Client: Which surface does my minibinder cover on its target, a Cyanovirin-N domain-containing protein from Penicillium?

Target: MNGTKDLRIQETPWGETILSGQCRYNNNEWDYTYSEMSLDGCLGDEHGNFIWGGHDFTRRARPGSIRFAYEQQTREPILRAELEGDFRGDFSGRDVNLKERIANRGGHLQL

Starting binder: QLSRLEREVRRALARLNDPEEREILSEAYEALRELAAILASGSGGGSASTRRAAREAWRIVLQIIHEAEANQ

Predicted structure:
């Protein structure tokens, strides 16, 4: 994700997953500012799969299963979770590349 | 369940040299704890104003923590 560093996630006590990090706001390599966004505002669970344009995926994930990491080879920002499908307790491991829809726009993480 | 965030707050308080910044962080974290408890006790969440206040306190806490990490 261009112009970002130190991306991480944290879960709030009320069930939101927040993406945060440092975002470059101009072309200078040292001009970064803090930015955050709620991933539950843009990701949902459709039949146990991540769906962009959905919402509230966190309440559908197995507790403690939500992880963020940069992919080792590509350095892409990967979100992972075990998402519940159509049946109670039917969790499946899923991932989504946050770069697919999220960008740094002028120092702000946004769709 | 704020235990991870509490550890980060304690680390940031140890790193911050500005007493005003330490006070802002402490007050924001205490407010966040109270608001989070209200939201966690209500099925389906609390009022919209309570959620907005909790998110604002969260933002303040995280912003100061990240600034403290960037200083050293």
């Amino acid at each position: 994700m261009n112009g970002t560093k130190d991306l991480r996630i944290q879960e709030t006590p009320w069930g939101e997953t927040i993406l945060s990090g440092q975002c470059r706001y101009n072309n200078n390599e040292w001009d970064y500012t803090y930015s955050e966004m709620s991933l539950d505002g843009c990701l949902g669970d459709e039949h146990g799969n991540f769906i962009w344009g959905g919402h509230d995926f966190t309440r559908r994930a197995r507790p403690g299963s939500i992880r963020f990491a940069y992919e080792q080879q590509t350095r892409e920002p990967i979100l992972r979770a075990e998402l519940e499908g159509d049946f109670r307790g039917d969790f499946s491991g899923r991932d989504v590349n946050l770069k697919e829809r999220i960008a740094n726009r002028g120092g702000h993480l946004q769709l | 369940q704020l235990s991870r965030l509490e550890r980060e707050v304690r680390r940031a308080l140890a790193r911050l040299n500005d007493p005003e910044e330490r006070e802002i962080l402490s007050e924001a974290y205490e407010a966040l704890r109270e608001l989070a408890a209200i939201l966690a006790s209500g099925s389906g969440g609390g009022s919209a104003s309570t959620r907005r206040a909790a998110r604002e306190a969260w933002r303040i806490v995280l912003q100061i923590i990240h600034e403290a990490e960037a200083n050293q």

Consultant: The site is mostly strands, including target R8, Q10, E16, I18, Y34 and E36, beside a loop bearing P13 and W14. Every structure and effect here comes from a computed prediction of the interface, not from measurement.

Client: The first design swaps H66->F in the binder's third helix. What happens?

Consultant: H66 has no contacts to trust, since the starting binder cannot be placed reliably. The swap comes out far ahead in the prediction and becomes the parent, on which further swaps build. F66 lies against target D6, R8, S20, G21, Q22 and Y34. A nonpolar ring probably suits the shallow patch around that glycine.

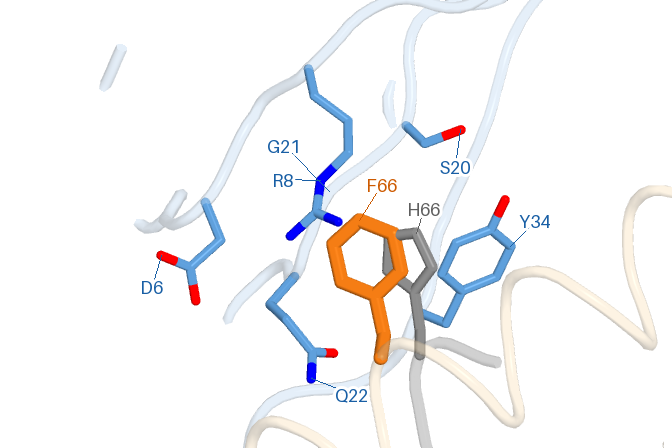
H66->F beside target D6, R8, S20, G21, Q22 and Y34, with the old side chain gray, the new one orange and target residues blue. These views use one predicted model apiece and draw its polar contacts as dashes; a bond that most other predictions lack is treated as absent in the text.

Client: What about W58->T with L62->W?

Consultant: In the third helix, W58 rests on target Q10 and T12, and L62 on target Y34. The design ranks far worse, with no dependable placement. Removing one large ring may leave a hollow, while adding another may crowd the interface.

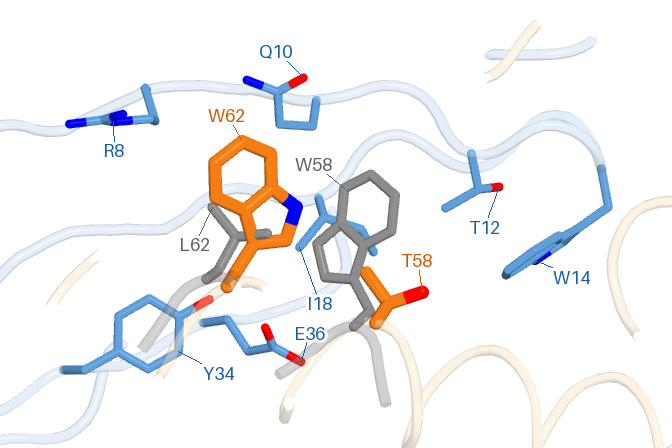
W58->T and L62->W, with target residues including Q10, T12 and Y34.

Client: And R59->I?

Consultant: Binder R59 lies along target Y34 and E36. Isoleucine is predicted to impair binding greatly, and the binder's position becomes uncertain. A short, branched, neutral side chain probably cannot replace arginine's reach and charge beside a glutamate.

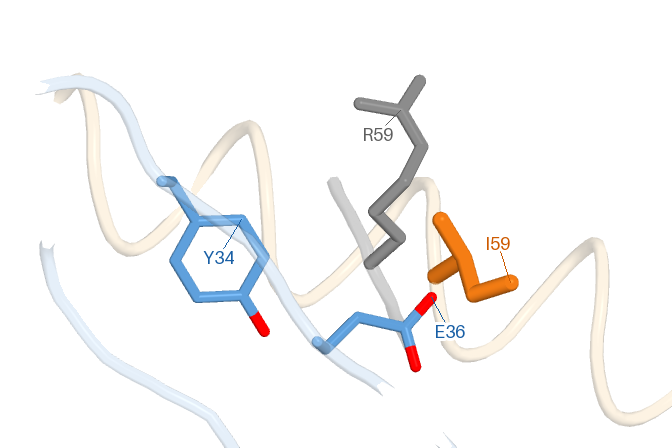
R59->I near target Y34 and E36.

Client: How does F66->Y fare with A70->E?

Consultant: F66 covers the patch around target G21, while A70 grazes target Q22. This pair falls far behind in the prediction. Y66 keeps most ring contacts and hydrogen-bonds to target R8 and the backbone of target D6 and S20. E70 forms a salt bridge with target K5 but approaches the negative target D6. Repulsion, or the cost of burying a hydroxyl, may outweigh the new bonds.

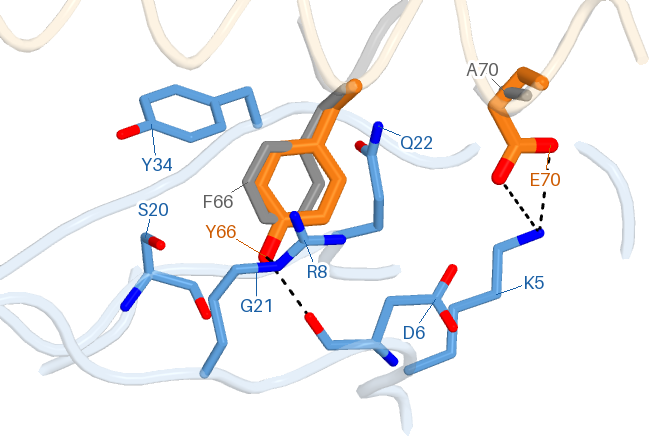
F66->Y and A70->E, with target residues including K5, D6, R8 and S20.

Client: Suppose A54->L comes with R59->V?

Consultant: A54, in the third helix, touches target W14, and R59 meets target Y34 and E36. By the model, this design is much less likely to bind, and it finds no reliable position. Valine may share isoleucine's shortcomings at 59, though the swaps are not separated here.

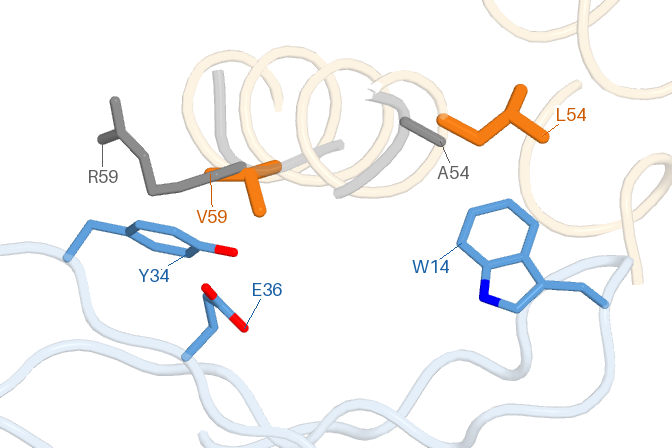
A54->L and R59->V beside target W14, Y34 and E36.

Client: What does E69->I do?

Consultant: Binder E69 makes a salt bridge with target R8. The swap ranks far worse and leaves the docking unresolved. Isoleucine cannot pair with arginine, which suggests that the bridge helps secure this end of the helix.

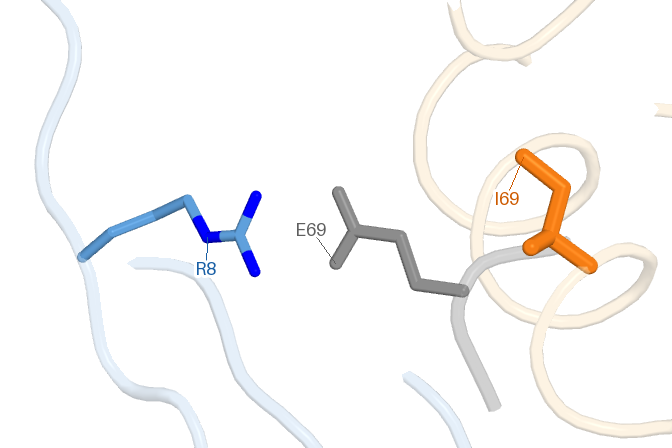
E69->I laid onto the parent's pose, beside target R8.

Client: And A36->S, in the second helix?

Consultant: Binder A36 nestles against target P13 and W14. Serine comes out far behind in the prediction. It touches the same residues, so the contacts do not explain the drop; perhaps a hydroxyl is costly against those rings.

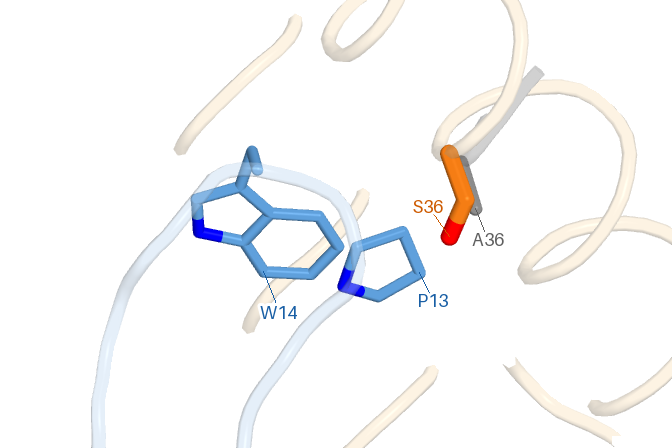
A36->S beside target P13 and W14.

Client: What of F66->R with E69->W?

Consultant: F66 sits over the target's G21 patch, and E69 pairs with target R8. Predicted binding is greatly impaired. Neither new residue holds a contact, and the binder shifts: its R51 reaches target E16 and D40, while its R55 loses a salt bridge to target E16. Losing ring and charge together probably releases that end.

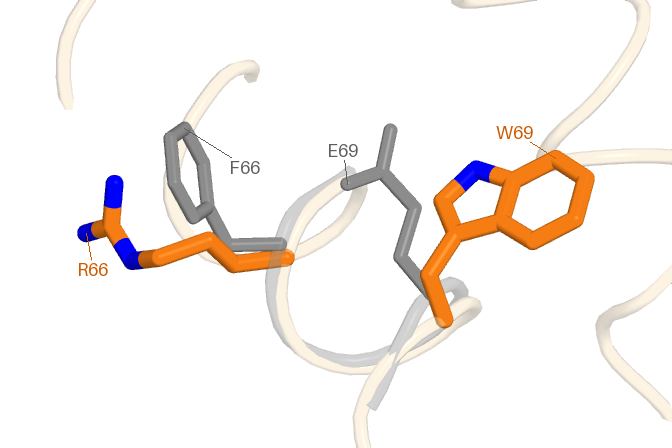
F66->R and E69->W, with the parent laid onto the new pose.

Client: How about L39->Y?

Consultant: L39, in the second helix, leans on target W14. The design ranks far worse. Y39 still meets that tryptophan, but binder A36 loses it, and binder R55 loses target I18. The larger ring may push its neighbours away from the target.

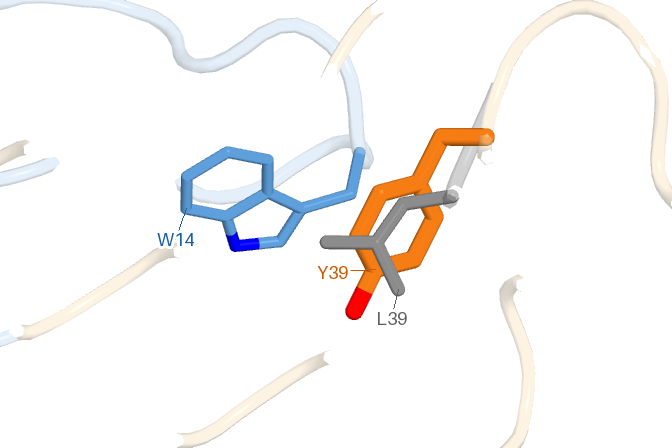
L39->Y beside target W14.

Client: And R59->F plus F66->P?

Consultant: R59 contacts target Y34 and E36, and F66 the target's G21 patch. The model makes binding much less likely and offers no trustworthy arrangement. Proline tends to break helices, and the lost arginine may also matter.

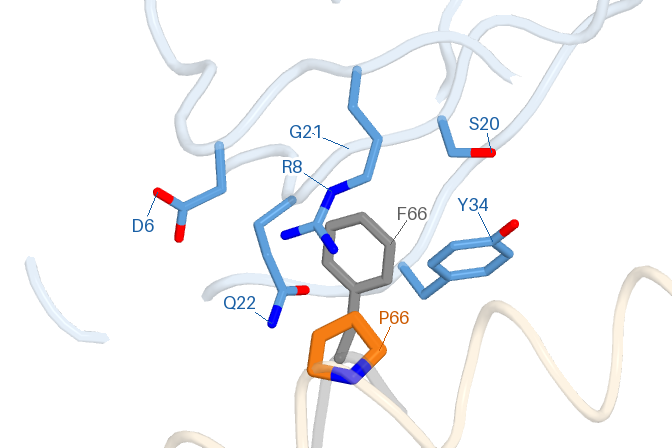
F66->P laid onto the parent's pose, near target residues including R8, G21 and Y34.

Client: What happens with A54->L and F66->E?

Consultant: A54 adjoins target W14, and F66 covers the target's G21 patch. This design ranks about level, so the parent stays. L54 keeps the tryptophan contact, E66 has no stable partner, and the binder shifts, bringing its L39 and R51 against target E16 and giving R51 a hydrogen bond to the backbone of target D40. That different arrangement may compensate for the missing ring.

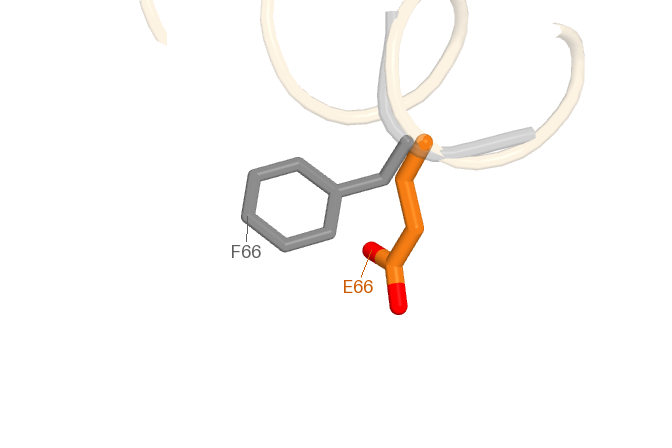
F66->E, with the parent laid onto the new pose.

Client: And A36->R with F66->T?

Consultant: A36 touches target P13 and W14, while F66 lies across the strands around target G21. The pair lands far behind in the prediction, without a settled placement. Arginine may be too bulky against the loop, and threonine too small to replace the ring.

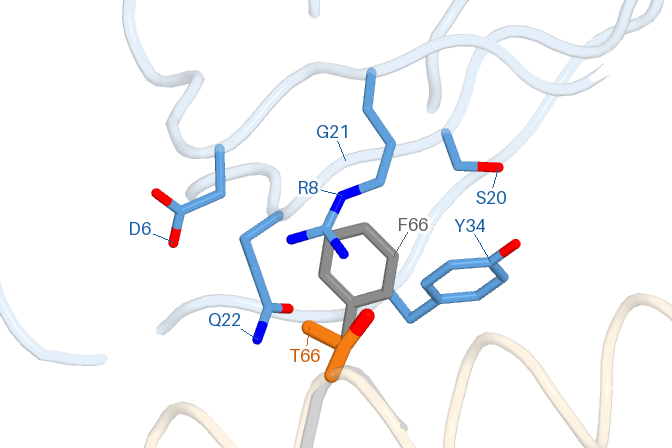
F66->T laid onto the parent's pose, near target residues including S20, G21 and Y34.

Client: How do E8->Q and Q63->E compare with the parent?

Consultant: Binder E8, in the first helix, hydrogen-bonds to target Q10, and Q63, in the third, touches target Y34. The design ranks better, and both swaps join the parent. Those contacts persist, while binder R4 gains target Q10 and binder W58 gains target P13. Moving a negative charge may let the helices settle closer, but neither swap can be credited alone.

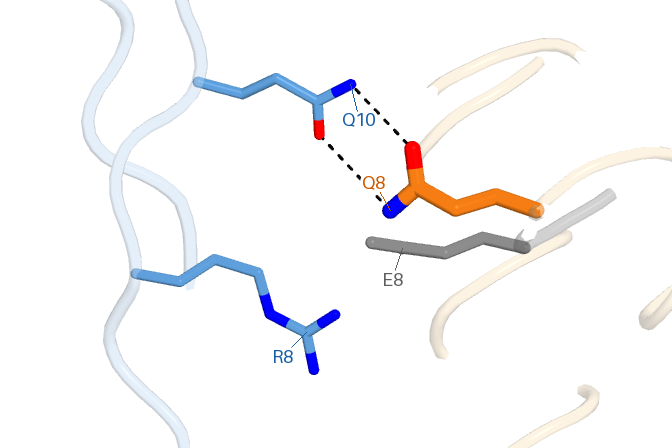
E8->Q beside target R8 and Q10.

Client: What about L5->K with A54->L?

Consultant: L5, in the first helix, only brushes target Q10, and A54 meets target W14. Binding is predicted to suffer greatly, and no clear docking emerges. Since L54 appeared in a design that held level, lysine may be disturbing the helix bundle, though that earlier design sat differently.

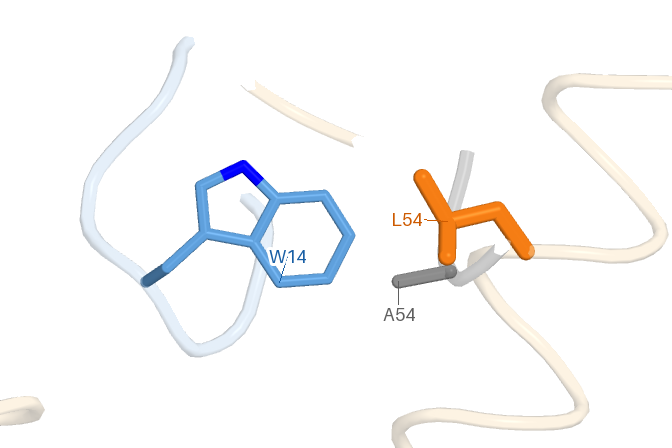
A54->L beside target W14.

Client: And L2->G with R59->E?

Consultant: L2 rests against target P13, and R59 against target Y34 and E36. This comes out far behind in the prediction. G2 makes no lasting contact, and E59 puts its negative charge beside target E36. Repulsion is a plausible cause, as is glycine loosening the first helix.

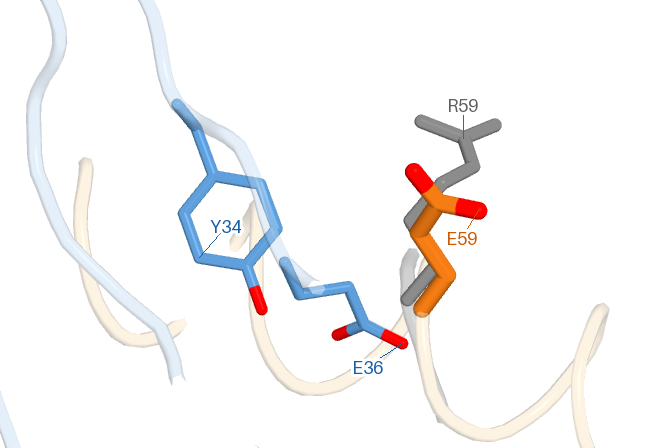
R59->E near target Y34 and E36.

Client: What follows from L5->F and F66->V?

Consultant: L5 skims target Q10, and F66 now contacts target R8, S20, G21, Q22 and Y34. The design ranks far worse. The binder moves, F5 reaches target P13, V66 holds nothing steadily, and binder R4 and Q8 lose target Q10. Valine may cover the patch poorly, or the new ring may draw the first helix aside.

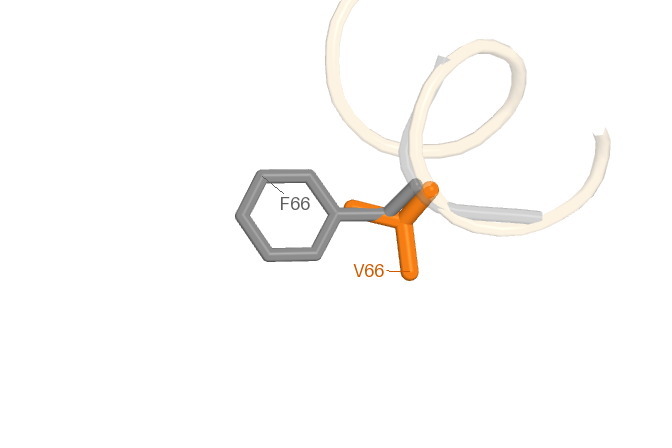
F66->V, with the parent laid onto the new pose.

Client: How about L32->Y with E69->D?

Consultant: L32, in the second helix, touches target W14, and E69 bridges to target R8. By the model, the pair is far less likely to bind, and its placement is doubtful. Aspartate keeps the charge but may fall short of the arginine, while tyrosine may crowd the loop.

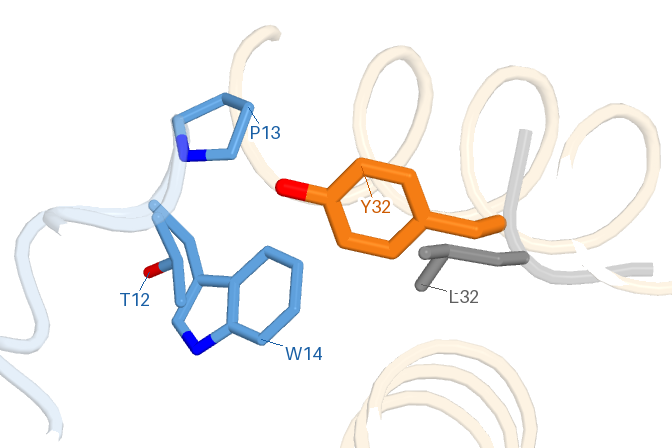
L32->Y near target T12, P13 and W14.

Client: And A40->L with L62->M?

Consultant: A40, in the second helix, has no consistent target contact, and L62 rests on target Y34. Together the swaps are predicted to improve binding, and both enter the parent. L40 lightly brushes target P13 and W14, while M62 stays on target Y34. Leucine may extend the nonpolar rim, or flexible methionine may fit the ring better.

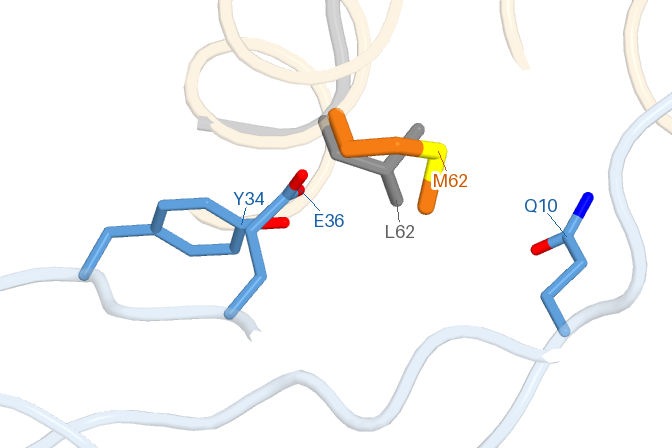
L62->M near target Q10, Y34 and E36.

Client: What do Q1->H and L32->K do?

Consultant: Q1, at the binder's tip, hydrogen-bonds to target E11 and lies against target E11, T12 and P13; L32 meets target W14. The design ranks far worse and cannot be positioned with confidence. Histidine may miss the hydrogen bond, and lysine may put charge where a nonpolar side chain fits.

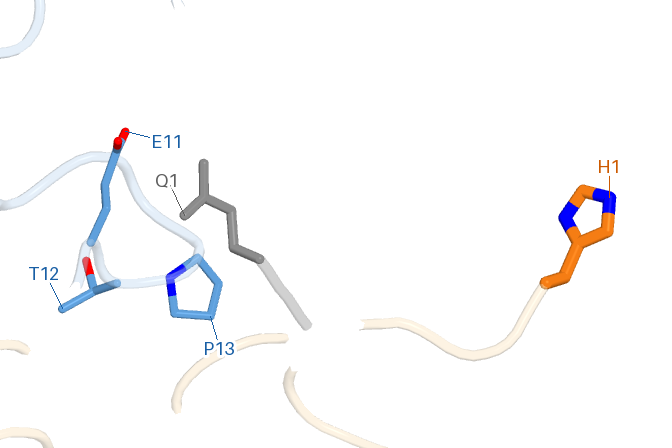
Q1->H laid onto the parent's pose, beside target E11, T12 and P13.

Client: Which design is best overall?

Consultant: The one carrying E8->Q, A40->L, L62->M, Q63->E and H66->F. It ranks far better than the start, and its interface is predicted with confidence.

Its sequence: QLSRLERQVRRALARLNDPEEREILSEAYEALRELAAILLSGSGGGSASTRRAAREAWRIVMEIIFEAEANQ

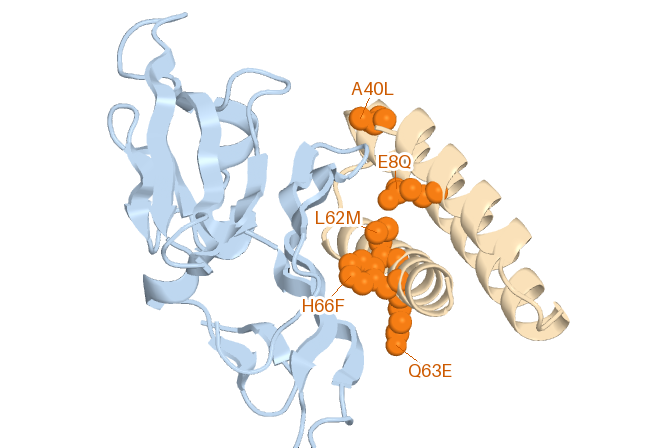
The final complex, with the target pale blue, the binder pale orange and side chains that differ from the start as orange spheres.

Client: So what does this target want from a binder?

Consultant: The predictions favor a third helix lying along the strands, with phenylalanine at binder position 66 over target G21, the only gain traced to a single swap. Around it they favor complementary charges: binder E69 by target R8, binder R59 by target E36, and binder R55 bridging target E16 and E36. Binder W58 spans target Q10, T12, P13 and I18, while binder M62 and E63 meet target Y34.

At the target's P13 and W14 loop, they favor nonpolar side chains: a small alanine at binder position 36, with leucines at 2, 32, 39 and perhaps 40. Binder glutamines at 1 and 8 supply hydrogen bonds to target E11 and Q10.

The clearest things to avoid are serine at 36, tyrosine at 39, and trading the charge at 59 or 69 for isoleucine. Paired swaps also caution against shrinking W58 or replacing F66, although one shifted design held level without that phenylalanine. Extra hydrogen bonds alone do not assure better predicted binding.